Designing a minibinder against MraZ

The binder covered a mostly helical surface of MraZ, a transcriptional regulator from Eubacteriales. This surface ran from a patch rich in phenylalanine, across short stretches of strand and loop, to the target's C-terminal helix and tail, where charged and nonpolar side chains lay together. All structures and effects on binding were estimated by a computer model, and none was measured.

Target sequence: MLIGEYTHNLDAKGRVFMPAKFRDDLGESFIVTKGVGKCLFVFSMDEWNNFAGKLKDLPVSDVAAQSFTRMLFASACECEGDKQGRILLPQRLRDHIGATKETVIIGVMTRAEIWSKEGWAEYNDSAYKDYEETLAKLAELGI

Starting binder sequence: SGVADELEKILEKKKKEYEKNIKEGRKLVKEPKNKEKWRVMAIEVLTAINGARNAIRDLKEGKISEKKAAEAVQDLFFDGVMLIATLKKLQ

This is the structural model for those sequences.
């Protein structure tokens, strides 16, 4: 299970450490792609294949599903950690999140996410303001 | 003005749809470990609904561009796709 929050810096070549705690769950080779919002999604190969399979089951007439699937697959990069556990983020993926130095890598149970430090702070500020409203809605919906 | 009104109509329609899907997942997702994953996915979608609402309000107040507000609604659509795919995965 992928959990926790870690801060790592991009080096001059665009490499960033994948947290050691995440490496066993992700495996030696994994998928990095554009996520929802200003983050990257990181999937183990198994989770990617499972998730991608469920996306393909969605109706072709669902414009949002087709658009999301196109973004995920077209942006997907198969990455391997080096011996030190660093991965190279292609420029197009760094540009998507606006990361030039500081990154935040979080676990979201089945996937990891990579954010710029600034992007993560902005997301958390917004999410925190509405957190009580979100919990009230969850209770209303029986979750 | 016209863009903000259109985005608001879209938001209300998607809010109803996604809340219904979240309720259905409560019944369809049976394993305890998968219920927690479903709860996390529901939080992501509800957070995105609130974010889109706030962006539309900010657009009406002239604080952000139409492009920025449209991006927030697109992010909600993508979270909605994630919600449906997650439901299929966790059943």

The binder had 91 residues in three helices. Its first helix met the target's C-terminal end, its second lay along the target's C-terminal helix and the loop holding Met109, and its third covered the patch around target Val36, Phe51 and Phe68. Each step made one or two replacements in the best design so far and was compared with that design.

Step 1, G51M+K88L, ranked far better than the start. Gly51, in the binder's second helix, had made no steady contact, whereas methionine reached target Tyr123 and Ser126. In the third helix, Lys88 had rested against target Lys54 and Leu58, and leucine kept only the contact with Lys54. Binder Arg57 also came near the like charge of target Lys129. Methionine probably filled empty space, and leucine may have relieved repulsion between neighboring lysines, but neither was tested alone. Both were carried forward.

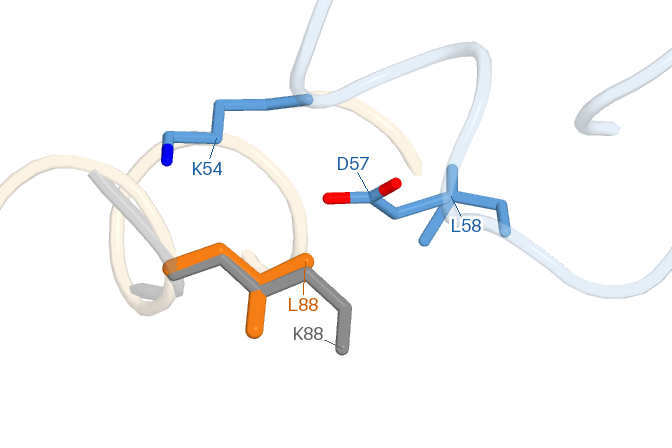
K88L beside target Lys54, Asp57 and Leu58, with the old side chain in gray, the new one in orange and target residues in blue. The close-ups each come from a single predicted structure, whose polar contacts are dashed; some don't hold up in repeat predictions, and the text doesn't count them.

In step 2, K37I was predicted to be helpful, and it was kept. Lysine and isoleucine at this position, early in the second helix, both lay against target Met109 and Thr110. Since the partners were unchanged, the gain may have come from a compact nonpolar side chain suiting the methionine better than a flexible, charged one.

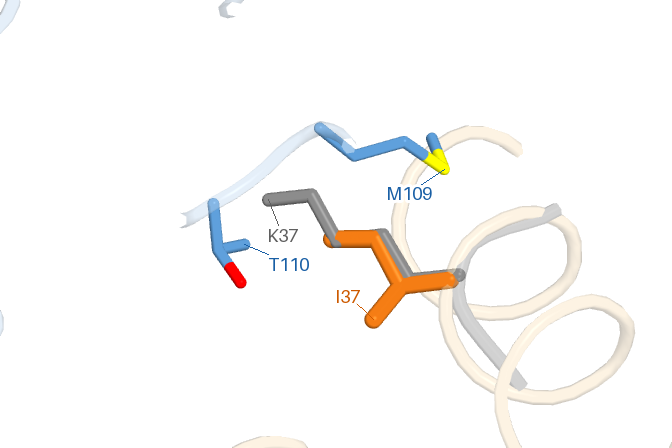
K37I next to target Met109 and Thr110.

The predicted effect of step 3, T47K+N50K, was strongly negative. In the middle of the second helix, Thr47 had touched target Ala127, while binder Asn50 had lain against target Asp130 and hydrogen-bonded to Thr134. Lys47 added a hydrogen bond to target Tyr128, and Lys50 formed salt bridges with target Asp130 and Glu133. However, the Thr134 bond disappeared, as did the salt bridge from binder Glu44 to target Arg111. Fitting in two long side chains may have disturbed the surrounding interface more than the new pairings could repay.

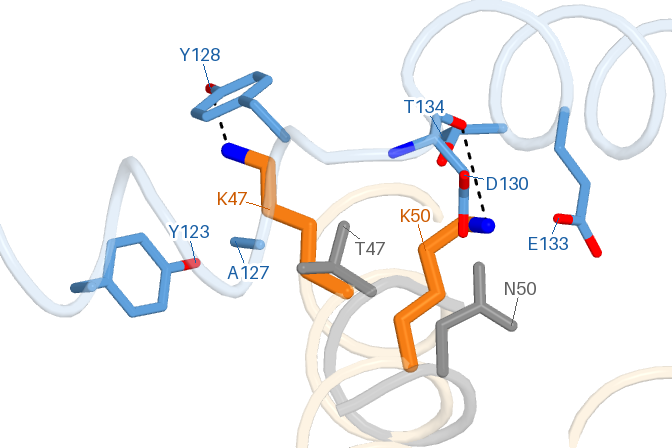
T47K+N50K among target Tyr123, Ala127, Tyr128, Asp130, Glu133 and Thr134.

Step 4, K89S, was predicted to be harmless, with no gain, and was not retained. Near the end of the third helix, Lys89 had formed a salt bridge with target Glu47 and leaned on target Asn50. Serine only grazed the target's Asn50 and Lys54. The salt bridge apparently contributed little, as is common for charge pairs exposed to water.

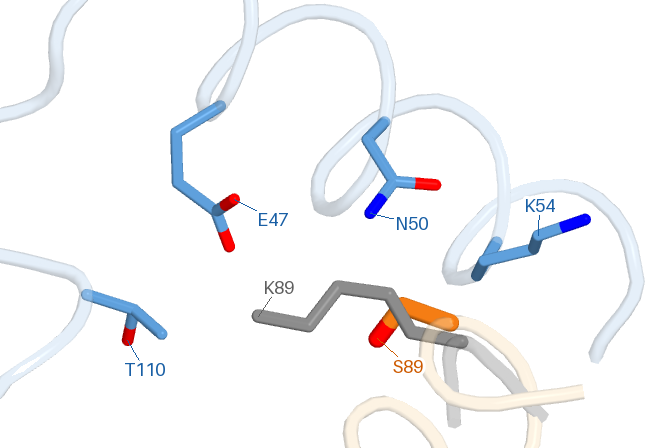
K89S with target Glu47, Asn50, Lys54 and Thr110.

With R26W+K89S, step 5 ranked about level with the best design so far, which stayed in place. Arg26, in the first helix, had contacted target Gly142 and Ile143. Tryptophan preserved the Ile143 contact and a hydrogen bond to the Gly142 backbone, while Ser89 again gave up the salt bridge. Binder Glu36 also lost contact with target Met109. A large ring seemed to offer no advantage at the target's tail.

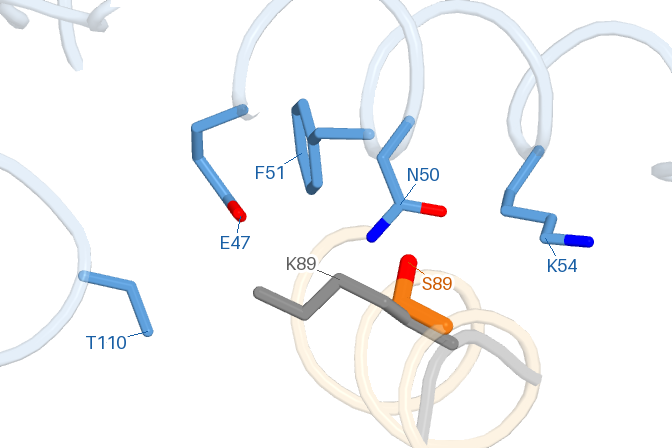
K89S near target Glu47, Asn50, Phe51, Lys54 and Thr110.

Step 6 introduced L46R+K89F and was predicted to be very harmful. Leu46, in the second helix, had nestled among target Thr134, Lys137 and Leu138, and binder Lys89 had paired with target Glu47. The variant could not be placed on the target reliably, so its contacts were unknown. Arginine plausibly put a charge into a nonpolar contact beside a target lysine. Position 89 had tolerated serine, but that did not rule out harm from the much larger phenylalanine.

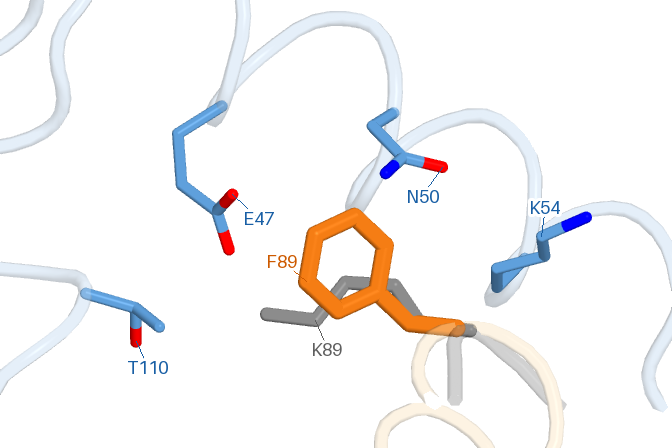
K89F, overlaid on the earlier design's pose, with target Glu47, Asn50, Lys54 and Thr110.

For step 7, E19L+R26F, the predicted effect was neutral, and neither replacement was kept. Glu19, in the first helix, had touched target Leu141 and formed a salt bridge with Lys137. Leucine simply rested against that lysine. Phe26 stayed on target Ile143 but lost Gly142, and binder Lys23 settled against target Leu141. The polar contacts of this helix appeared dispensable, or else the new packing made up for them.

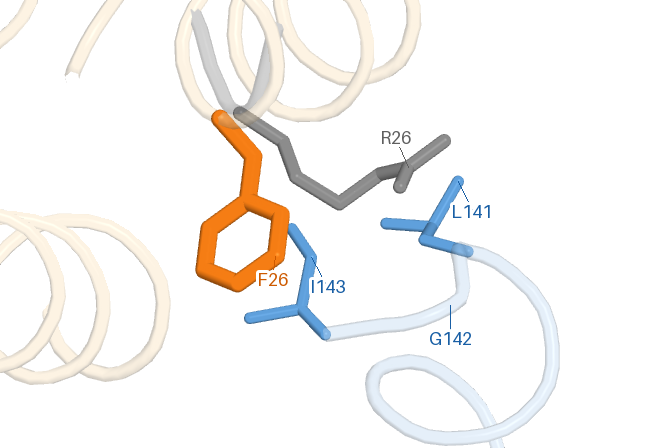
R26F beside target Leu141, Gly142 and Ile143.

Step 8, N50K+L88E, ranked far worse. Binder Lys50 exchanged the contacts with target Asp130 and Thr134 for hydrogen bonds to the backbone of Ala127 and Lys129. Glu88 formed a salt bridge with target Lys54, where leucine had packed. Farther away, binder Glu36 and Val40 came off target Met109, and Ile37 came off target Thr110, suggesting that the second helix had shifted. Both variants containing Lys50 had now fared badly, although each carried another replacement that could have contributed.

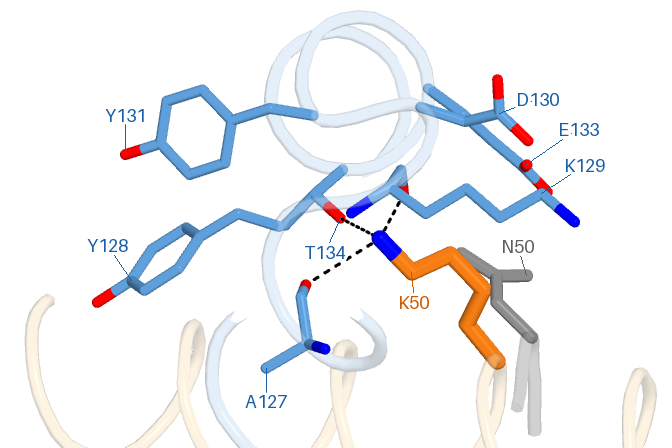
N50K with the target stretch from Ala127 to Tyr131, plus Glu133 and Thr134.

N54Y+F78M, in step 9, was predicted to be harmful. Phe78, in the third helix, had fitted against target Val36, Ser67, Phe68 and Met71, and methionine reached only Val36 and Phe68. In the second helix, Tyr54 kept the hydrogen bond that asparagine had made to target Asp130 and added packing against Lys129 and Asp130, but binder Asn50 lost its bond to target Thr134. Either that loss or the thinner coverage of the nonpolar patch could have explained the decline.

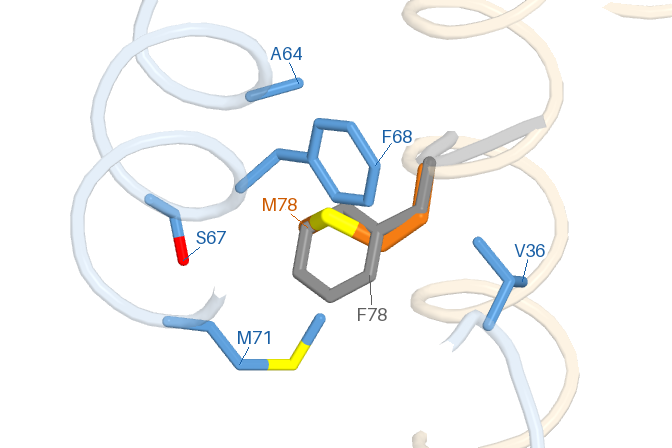
F78M among target Val36, Ala64, Ser67, Phe68 and Met71.

Step 10 combined I22Y+F78L, and the predicted effect was strongly negative. Ile22, in the first helix, had sat against target Leu141 and Ile143, while Phe78 had covered the patch around target Phe68. No dependable arrangement of the complex emerged, so there were no new contacts to interpret. Tyrosine may have been too bulky for the tail, leucine too small for the patch, or both.

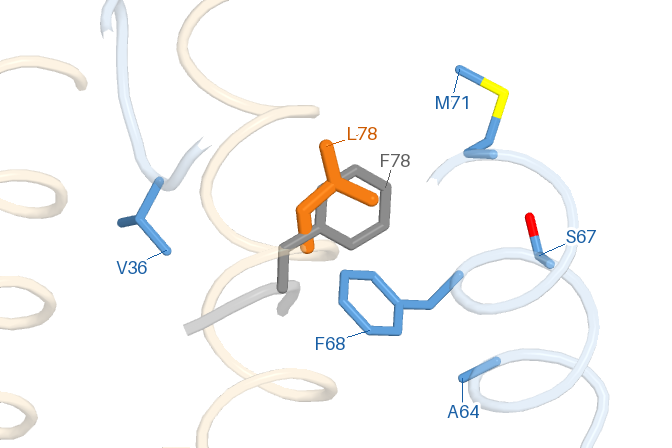
F78L with target Val36, Ala64, Ser67, Phe68 and Met71.

In step 11, K23Y+F78I ranked worse. Tyr23 made fuller contact with target Leu141, which the original lysine in the first helix had only brushed. Ile78, like methionine before it, held target Val36 and Phe68 but missed Ser67 and Met71, and binder Val81 lost its own contact with Phe68. Every variant lacking Phe78 had fallen behind, which suggested that the broad aromatic ring mattered, even though it was never replaced alone.

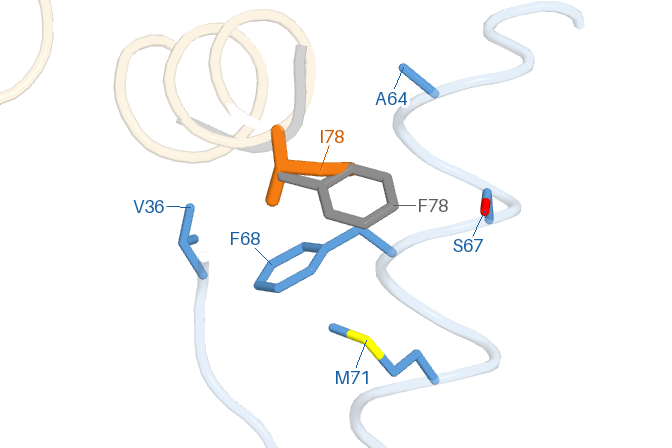
F78I beside target Val36, Ala64, Ser67, Phe68 and Met71.

The predicted effect of step 12, F77L+D79Y, was positive, and both third-helix replacements were carried forward. Leu77 only skimmed target Ala64, as phenylalanine had, and Tyr79 lay against target Val36, as aspartate had. These contacts did not explain the gain. Tyrosine may have been a better neighbor for valine than a charged carboxylate, but its share could not be separated from that of Leu77.

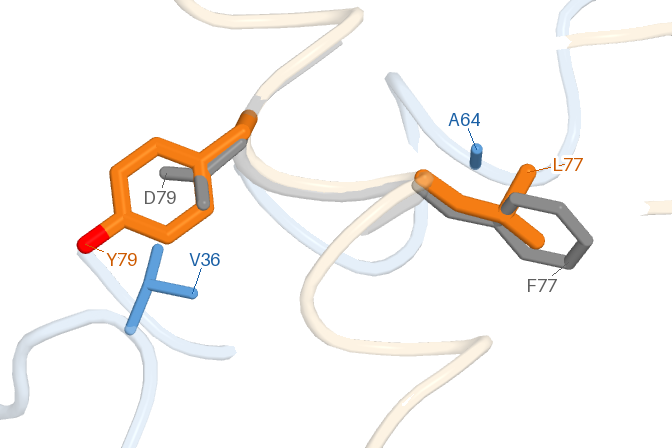
F77L+D79Y near target Val36 and Ala64.

Step 13, E19D+N54R, left the ranking about the same and was set aside. The shorter Asp19 still formed a salt bridge with target Lys137 and touched Leu141. Arg54 turned the hydrogen bond with target Asp130 into a salt bridge, but it also approached the positive charge of target Lys129, and binder Arg53 lost its own bridge to Asp130. One arginine seemed largely to have taken over from another.

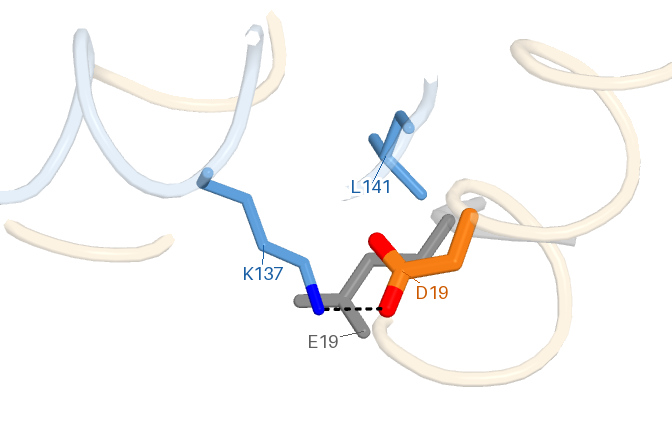
E19D next to target Lys137 and Leu141.

I43V+N50R was predicted to be harmless in step 14, but it brought no improvement and was not adopted. In the second helix, Val43 maintained isoleucine's contact with target Leu138, although Ile37 lost touch with target Met109. Binder Arg50 kept the Asp130 contact and Thr134 hydrogen bond on the target, and also reached Ala127 and Glu133. A long, positive side chain could therefore be accommodated here. Both lysine variants had lost the Thr134 bond, which may have been the difference, though the accompanying replacements differed too.

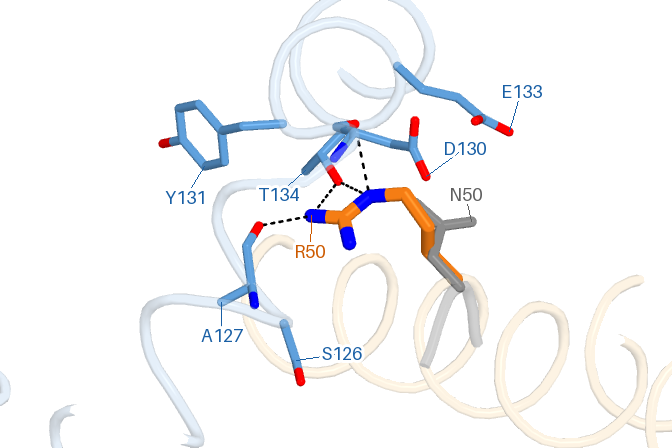
N50R among target Ser126, Ala127, Asp130, Tyr131, Glu133 and Thr134.

Step 15, A85G+K89S, had a neutral predicted effect, leaving the best design so far unchanged. Ala85, in the third helix, had rested on target Phe51, whereas glycine made only faint contact with Phe51, Lys54 and Leu55. Ser89 traded the salt bridge to target Glu47 for a backbone hydrogen bond with target Asn50, and binder Arg26 let go of target Gly142. This end of the third helix appeared to tolerate smaller residues.

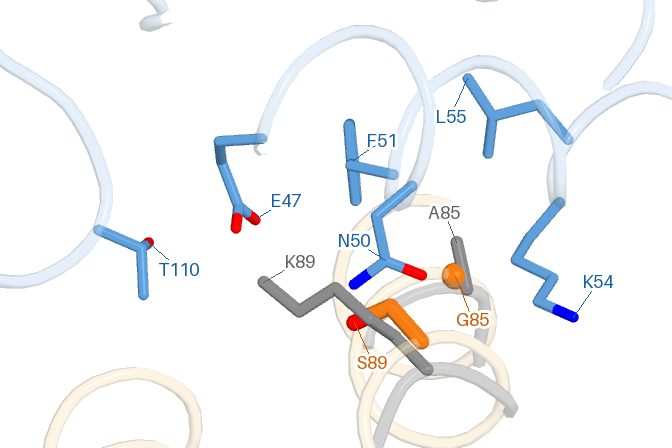
A85G+K89S with target Glu47, Asn50, Phe51, Lys54, Leu55 and Thr110.

In step 16, R26L ranked about the same and was not kept. Leucine lay against target Gly142 and Ile143 as arginine had, but without the hydrogen bond to the Gly142 backbone. Together with the tryptophan and phenylalanine variants, this suggested that neither the bond nor the positive charge was needed at binder position 26.

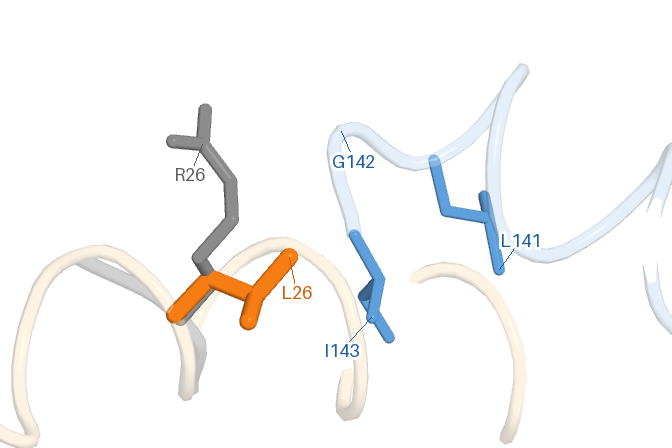
R26L near target Leu141, Gly142 and Ile143.

The best design overall came from step 12 and carried K37I+G51M+F77L+D79Y+K88L. It ranked far better than the start, and its interface was predicted with confidence.

Final binder sequence: SGVADELEKILEKKKKEYEKNIKEGRKLVKEPKNKEIWRVMAIEVLTAINMARNAIRDLKEGKISEKKAAEAVQDLLFYGVMLIATLLKLQ

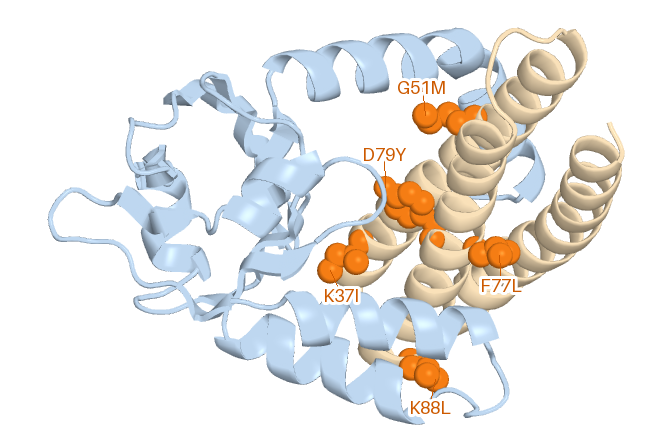
The whole final complex, with the target in pale blue, the binder in pale orange and the side chains that differ from the start as orange spheres.

Taken together, the predictions favored a binder with nonpolar side chains against the target's nonpolar surfaces. On the third helix, they favored an aromatic Phe78 spanning target Val36, Ser67, Phe68 and Met71, alongside binder Val81 and Met82, which were never varied. On the second helix, they favored Ile37 against target Met109 and Leu46 against target Thr134, Lys137 and Leu138. Binder Met51 by target Tyr123 and binder Leu88 by target Lys54 were favored as a pair, as were binder Leu77 and Tyr79. The best design also retained Ile22 against the target's tail and a side chain at position 50 that hydrogen-bonded to target Thr134.

Binder positions 19, 26, 43, 85 and 89 accepted at least some changes with little predicted effect. The choices to avoid, each seen only alongside another replacement, were a nonaromatic residue at 78, lysine at 47 or 50, arginine at 46, tyrosine at 22 and glutamate at 88. No variant whose replacements introduced a new salt bridge ranked better, so the predictions favored improving nonpolar fit over adding charge pairs.